The nanobody in this study covers a largely helical face of a carrier domain-containing protein from Bacillota. Hydrophobic side chains fill the middle of that surface, with serines and acidic residues around them.

Target sequence: MKELMEILEDLLPGIPLEGRTDLVESGDLDSMTILNLISDISDEFDVEIPVSEVVPENFQSPEAIMALIEKLQ

Starting nanobody: QVQLQESGGGLVQAGGSLRLSCAASGSVSGFAVAGWYRQAPGKEREQVAGIFFGGSTIYADSVKGRFTISRDNDTVYLQMNSLKPEDTAVYYCAAAFPDPRSPYRKSGYWGQGTQVTVSS

This is the structural model for those sequences.
Amino acid sequence: MKELMEILEDLLPGIPLEGRTDLVESGDLDSMTILNLISDISDEFDVEIPVSEVVPENFQSPEAIMALIEKLQ
Amino acid sequence: QVQLQESGGGLVQAGGSLRLSCAASGSVSGFAVAGWYRQAPGKEREQVAGIFFGGSTIYADSVKGRFTISRDNDTVYLQMNSLKPEDTAVYYCAAAFPDPRSPYRKSGYWGQGTQVTVSS
């Protein structure tokens, strides 16, 4: 979780992350930012995110993103 | 390598419609996520619409109900209705595709942009 929060803070500077459940729906986490996030996650956690997992609900909150990472580890 | 090319931009009167197309060329197996962005002079580029592999879509509040993003294989469309002068911008398509040489990574691409001008 700590490593994920550092990645998100770097990609979304100045955007509050705590308690958010709408990162994709709000537009904060846009299509190309999701691409950068996937790359950073793959490098940091040594996981492979399949295209089928690239759906809005997996990226709406830091908790949802972490759950996706844990599922793929 | 993948190249994205936009088409369908132009000059239109307020209240009019345009349909933008974004075609991918090269060896591709389908995008993971794609979107349309716009940049007006003196402003930051913003995403107006996005589409995911499974067909889920998102829209900026400023275009909800007027713009519709869609796909047909690797071609991405933006239907723009009820256009306003405030929609005047260069529109860019962007998409992330699986890398054909490294299926565990995705590569992002941008088009060159197409001008949309809405006159009052």
């Amino acid at each position: 979780m700590k490593e994920l929060m550092e990645i998100l803070e770097d990609l979304l500077p100045g955007i509050p992350l705590e308690g958010r459940t709408d990162l994709v729906e709000s537009g904060d986490l846009d299509s190309m930012t999701i691409l950068n996030l996937i790359s950073d996650i793959s490098d940091e956690f040594d996981v492979e995110i399949p295209v089928s997992e690239v759906v809005p609900e997996n990226f709406q909150s830091p908790e949802a993103i972490m759950a996706l990472i844990e599922k793929l580890q | 390598q993948v190249q994205l090319q936009e088409s369908g931009g132009g000059l239109v009167q307020a209240g009019g419609s345009l349909r933008l197309s974004c075609a991918a060329s090269g060896s591709v197996s389908g995008f993971a996520v794609a979107g349309w962005y716009r940049q007006a002079p003196g402003k930051e580029r913003e995403q107006v619409a996005g589409i995911f592999f499974g067909g889920s879509t998102i829209y900026a509040d400023s275009v909800k109900g007027r713009f519709t993003i869609s796909r047909d294989n690797d071609t991405v469309y933006l239907q723009m209705n009820s256009l306003k002068p405030e929609d005047t911008a260069v529109y860019y398509c962007a998409a992330a595709f699986p890398d054909p040489r490294s299926p565990y990574r995705k590569s992002g691409y941008w088009g060159q942009g197409t001008q949309v001008t809405v006159s009052s």

All structures and outcomes here are computed: a model's assessment of each interface stands in for laboratory measurement. Residues are numbered sequentially along each chain, without an antibody numbering scheme. Every edit is made to the binder's best design so far, called the template.

What happens with S56T and G108S? The binder's Ser56, in CDR2, rests on target Pro56, while Gly108, in CDR3, grazes target Met32 and Leu35.

Prediction: The variant ranks lower and is set aside. The model cannot place it reliably, so contacts offer no explanation.

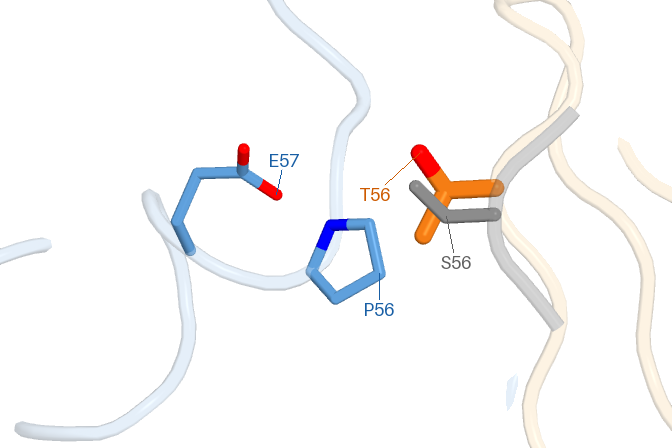
S56T near target Pro56 and Glu57, with the old side chain gray, the new one orange and target residues blue. These views use one predicted model apiece and draw its polar contacts as dashes; only those that persist from model to model count as bonds in the text.

How do F52R and Y109V fare? Phe52, in CDR2, lies against target Val24, Ile34, Val54, Val55 and Pro56; Tyr109, in CDR3, brushes target Met32.

Prediction: Predicted affinity falls sharply, and no dependable pose emerges. Putting a charge into that hydrophobic patch is a plausible cause, though neither edit is isolated.

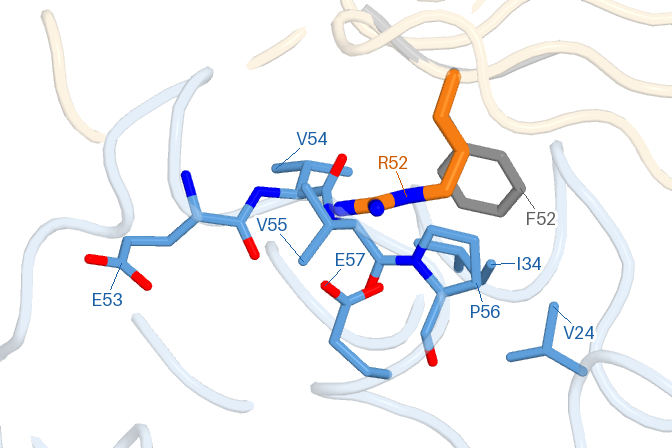
F52R laid onto the earlier pose, near target Val24, Ile34 and Val54 to Pro56.

What does A32F do? Ala32, in CDR1, meets target Val51 and Val54.

Prediction: Predicted affinity rises, and this becomes the template. Phe32 touches the same valines, perhaps covering them more fully. The benefit could also be indirect: binder Lys106 gains contact with target Ile38, although binder Arg105 loses its salt bridge to target Asp43.

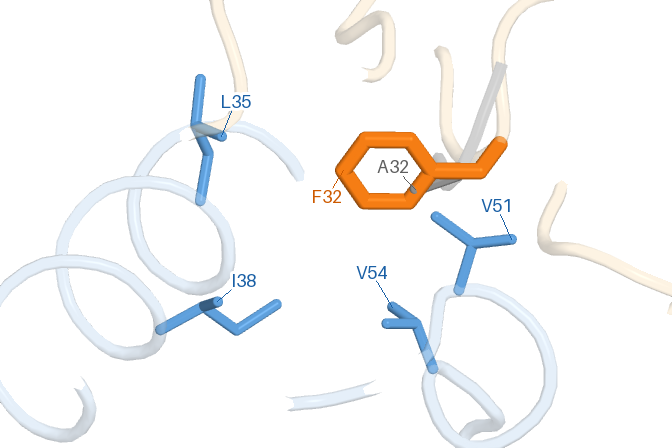
A32F beside target Leu35, Ile38, Val51 and Val54.

What follows from K106Y? Lys106, in CDR3, leans on target Ile38 and hydrogen-bonds to the backbone of target Ile49.

Prediction: This variant ranks lower. Tyr106 keeps both interactions and adds target Leu35 and Val51, while binder Phe32 also reaches Leu35. However, binder Ala34 loses its backbone hydrogen bond to target Ser31, suggesting that the ring unsettles CDR1 in this setting.

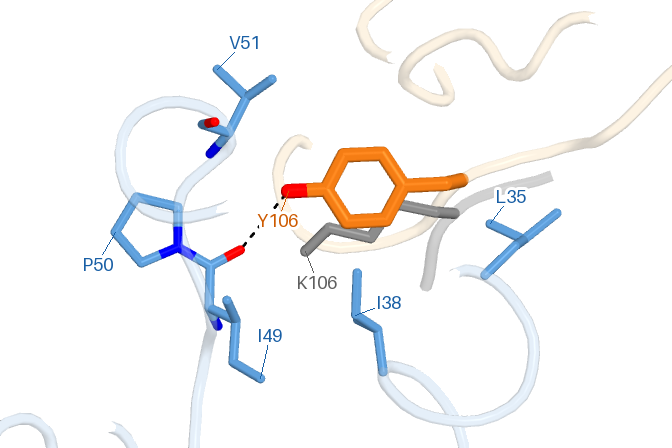
K106Y among target Leu35, Ile38, Ile49 and Val51.

And K106Y together with V33I, F53Y and I58V? Lys106 still meets target Ile38 and Ile49. Val33, in CDR1, touches target Ser31; in CDR2, Phe53 touches target Val51 and Ser52, and Ile58 touches target Val24.

Prediction: The combination ranks higher, and all four edits carry forward. Ile33 extends to target Ile34, Tyr53 keeps its partners, Val58 only skims Val24, and Tyr106 again adds Leu35 and Val51. The binder's Ala34 hydrogen bond survives and its Arg105 salt bridge returns. The accompanying edits may help accommodate the tyrosine, but none can be credited alone.

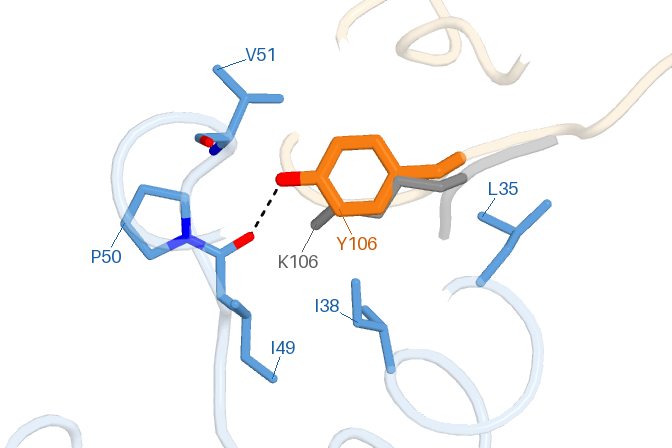
K106Y with target Leu35, Ile38, Ile49 and Val51.

What is the effect of Y106A? Tyr106 sits against target Leu35, Ile38 and Val51 and bonds to the Ile49 backbone.

Prediction: There is a large fall in predicted affinity. Ala106 retains only a faint touch on Leu35, so this template appears to depend on a large side chain filling that space.

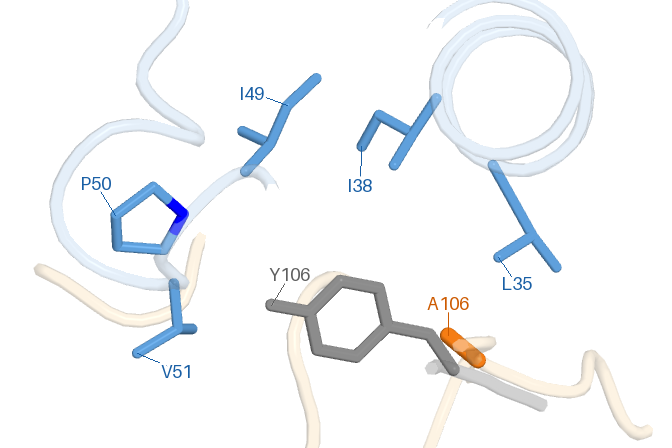
Y106A facing target Leu35, Ile38, Ile49 and Val51.

How does the reversal F32A compare? Phe32 contacts target Val51 and Val54.

Prediction: The ranking is essentially unchanged, and the template keeps Phe32. Ala32 hardly reaches either valine. The ring may have become dispensable now that binder Tyr106 also covers Val51.

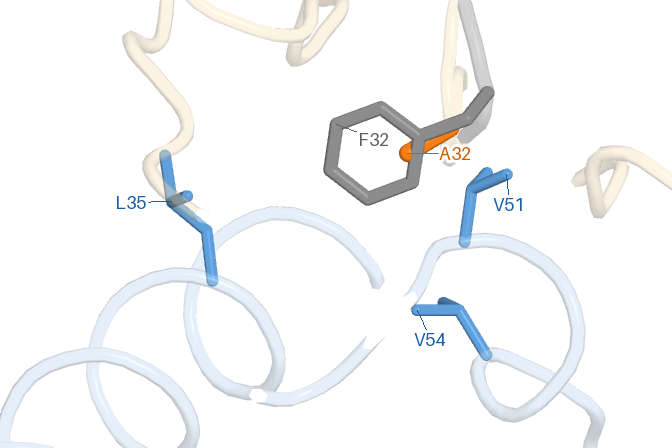
F32A near target Leu35, Val51 and Val54.

What comes of A34D, G35N, F52R and Y104W? In CDR1, Ala34 bonds through its backbone to target Ser31, which Gly35 grazes. Phe52 covers its hydrophobic patch, and Tyr104, in CDR3, lies on target Glu48 and Pro50.

Prediction: The variant ranks far lower, with its placement uncertain. Arg52 is again a suspect, as is crowding near Ser31, but the causes cannot be separated.

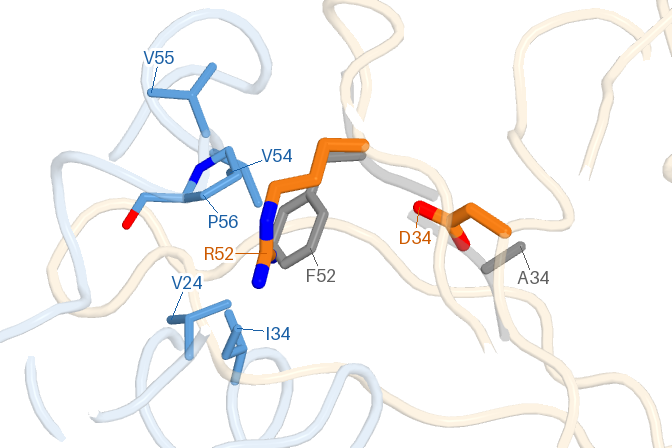
F52R and A34D laid onto the earlier pose, with target Val24, Ile34 and Val54 to Pro56.

What about A34M, F52I, A94V and Y104L? Ala34 bonds to target Ser31, Phe52 spans the patch around target Ile34, Ala94 in CDR3 meets target Met32, and Tyr104 meets target Glu48 and Pro50.

Prediction: Predicted affinity drops steeply. Met34 has no lasting contact, Ile52 keeps only Val54 and Pro56, Leu104 keeps only Glu48, and Val94 stays on Met32. Binder Tyr106 also loses its bond to target Ile49. Hydrophobic character alone seems insufficient without the right shape.

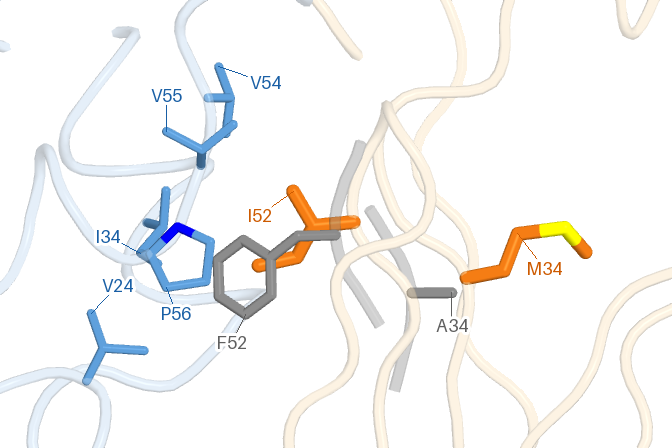
F52I and A34M with target Val24, Ile34 and Val54 to Pro56.

Where do F31I, F32A and A96G lead? Phe31, in CDR1, has no consistent target contact; Phe32 touches target Val51 and Val54; Ala96, in CDR3, touches target Leu35.

Prediction: Predicted affinity rises, making this the template. Ile31 remains uninvolved, and Ala32 and Gly96 only skim their partners, but binder Ile33 gains target Leu35 and Val54. Trimming its neighbours may let it settle closer. Since F32A alone was neutral, the gain probably needs at least one of the other edits.

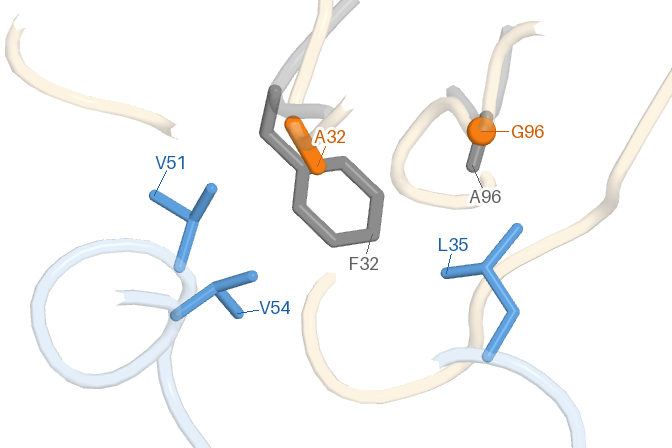
F32A and A96G around target Leu35, Val51 and Val54.

What do F52M and G108L bring? Phe52 occupies the patch running from target Val24 to Pro56, and Gly108 lightly touches target Met32 and Leu35.

Prediction: This pair ranks much lower. Met52 trades Val24 for target Phe59, and Leu108 presses on Met32 and Leu35. Meanwhile, binder Tyr37 loses its contact with Met32 and a bond to target Ser31, and binder Ile33 leaves Val54. The new contacts apparently come at the expense of established ones.

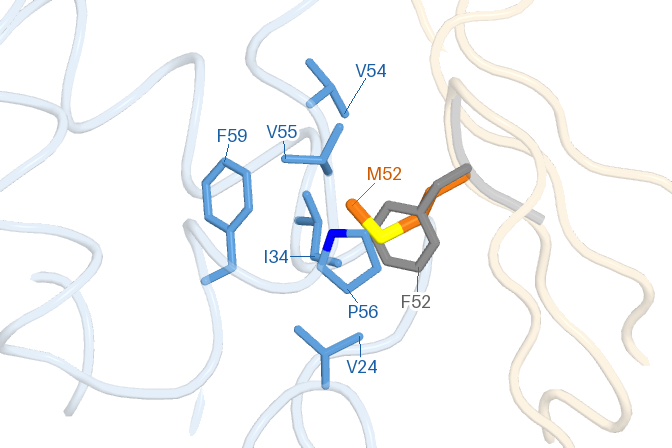
F52M with target Val24, Ile34, Val54 to Pro56 and Phe59.

How does G35K perform? Gly35 just reaches target Ser31.

Prediction: Predicted affinity falls a long way. Lys35 contacts Ser31 and forms a salt bridge with target Asp30, but the binder's framework Tyr37 loses its hydrogen bonds to both. The lysine probably displaces a better-fitting partner.

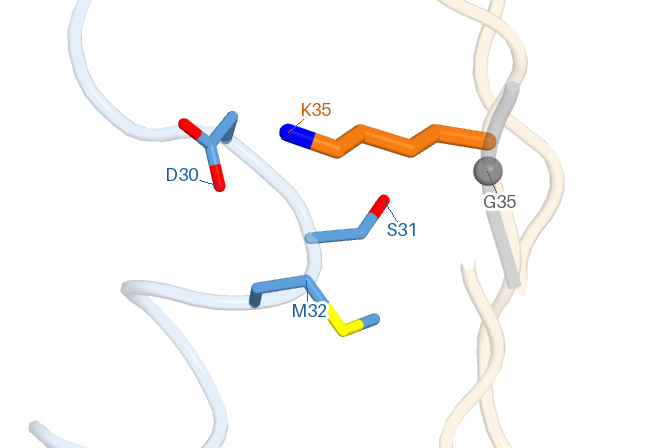
G35K beside target Asp30, Ser31 and Met32.

What happens with R101E and S102N? Neither CDR3 residue has a persistent target contact.

Prediction: The variant ranks higher and becomes the template. Glu101 and Asn102 also stay clear of the target, so contacts do not explain the gain; an effect on loop shape is possible.

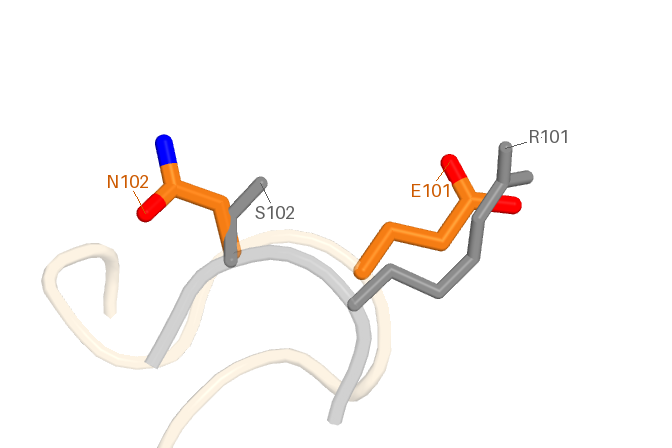
R101E and S102N, with no target residue close enough to draw.

How do Y53K, Y104L and G108A compare? Tyr53 touches target Val51 and Ser52, Tyr104 lies along target Glu48 to Pro50, and Gly108 skims target Met32 and Leu35.

Prediction: Together they lower predicted affinity. Lys53 loses Ser52, Leu104 loses Ile49, and Ala108 still makes only slight contact. Binder Ile33 also leaves target Val54. The flat rings may cover these surfaces better than their replacements.

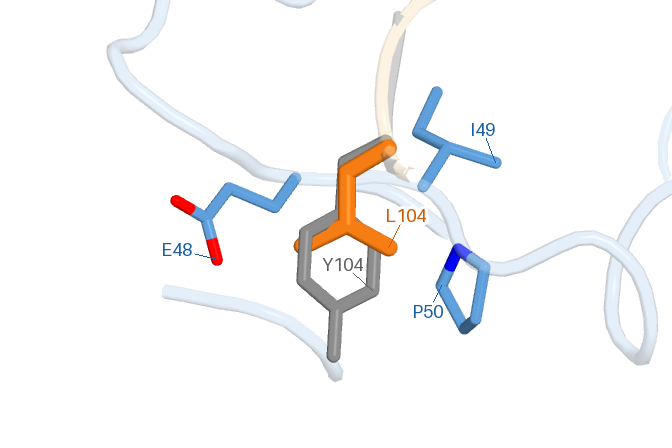
Y104L along target Glu48, Ile49 and Pro50.

What does G96I do? Gly96 makes glancing contact with target Leu35.

Prediction: It ranks below the template. Ile96 reaches target Ser31, Met32 and Leu35, but binder Ile33 loses Leu35, Tyr37 loses Met32, and Ala34 loses its bond to Ser31. A branched side chain seems too bulky for a site that accepts alanine or glycine.

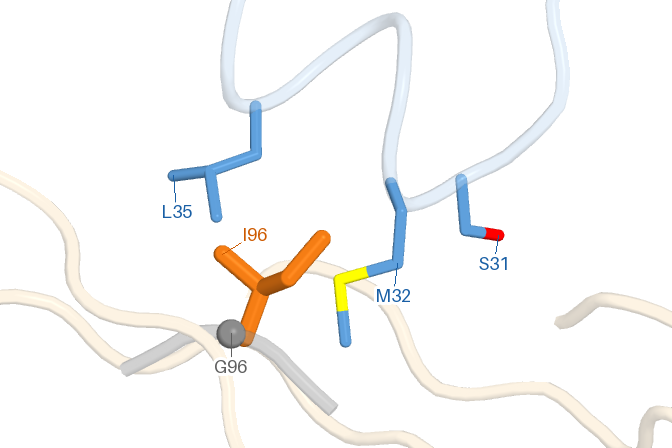
G96I against target Ser31, Met32 and Leu35.

What follows from G50Q, F52Y and Y106F? Gly50, in CDR2, grazes target Ser31, and Phe52 covers its usual patch. Tyr106 meets target Leu35, Ile38 and Val51 and now bonds to the backbones of both Ile49 and Val51.

Prediction: Predicted affinity falls. Gln50 makes only marginal contacts, and Tyr52 loses target Val24. Phe106 keeps the packing but, lacking a hydroxyl, forms neither hydrogen bond, which likely contributes to the decline.

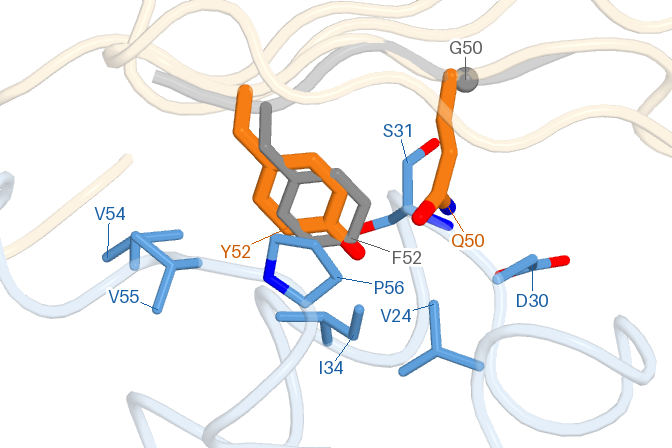
F52Y and G50Q near target Val24, Asp30, Ser31, Ile34 and Val54 to Pro56.

How do A95M and G108L fare? Ala95, in CDR3, brushes target Met32, while Gly108 brushes both Met32 and Leu35.

Prediction: The variant ranks lower. Met95 finds no stable partner, and Leu108 lies against both target residues as binder Tyr37 and Ala94 lose Met32. Tyr37 loses that contact in both Leu108 variants, hinting at competition for space.

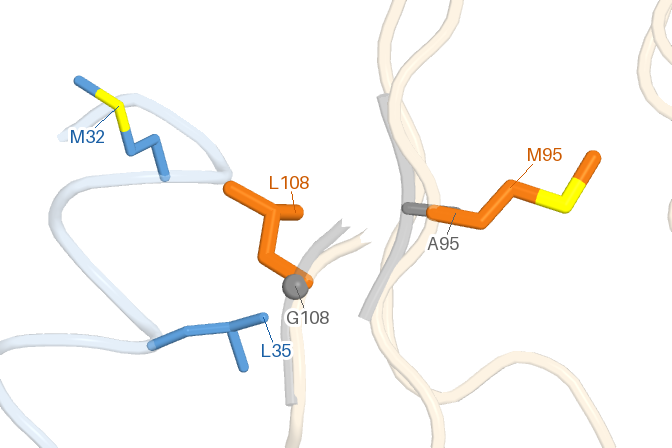
G108L and A95M beside target Met32 and Leu35.

What is the effect of G30R, Y53F and S107H? Gly30, in CDR1, has no regular target contact, Tyr53 meets target Val51 and Ser52, and Ser107, in CDR3, grazes target Leu35.

Prediction: Predicted affinity holds about level, and the template stays. Each replacement has the same contacts as its predecessor, suggesting that the hydroxyl at position 53 matters little.

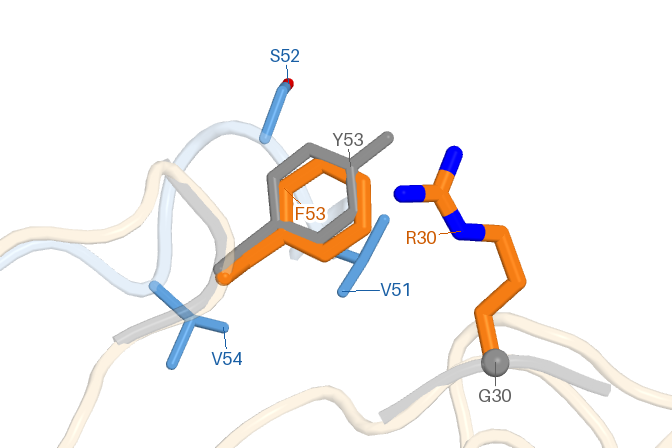
Y53F and G30R with target Val51, Ser52 and Val54.

The best design overall carries F31I, V33I, F53Y, I58V, A96G, R101E, S102N and K106Y, with position 32 back at alanine. It ranks far above the start, and its interface is modelled with confidence.

Final nanobody: QVQLQESGGGLVQAGGSLRLSCAASGSVSGIAIAGWYRQAPGKEREQVAGIFYGGSTVYADSVKGRFTISRDNDTVYLQMNSLKPEDTAVYYCAAGFPDPENPYRYSGYWGQGTQVTVSS

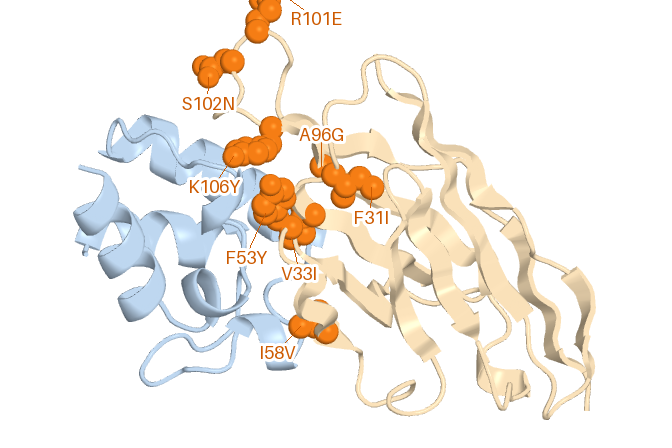
The final complex, with the target pale blue, the binder pale orange and side chains that differ from the start as orange spheres.

The predictions favor a binder that covers this target's hydrophobic surface with well-fitted side chains. Phe52 spans target Val24, Ile34 and Val54 to Pro56, and every variant replacing it ranks lower, though always with other edits present. Ile33 reaches target Ile34, Leu35 and Val54. Given suitable accompanying edits, Tyr106 supplies both packing and hydrogen bonds to the target backbone. Aromatic rings also appear to suit binder positions 53 and 104.

Around target Asp30, Ser31 and Met32, the models favor preserving the hydrogen bonds from binder Ala34, Tyr37 and Gln47, with Ala94 and Trp110 against the methionine. Binder Lys64 and Arg105 add salt bridges to target Glu25 and Asp43. The predictions favor keeping binder positions 35 and 96 small, and probably 34 and 108 too, while avoiding charge at 52 and any new contact that displaces this network.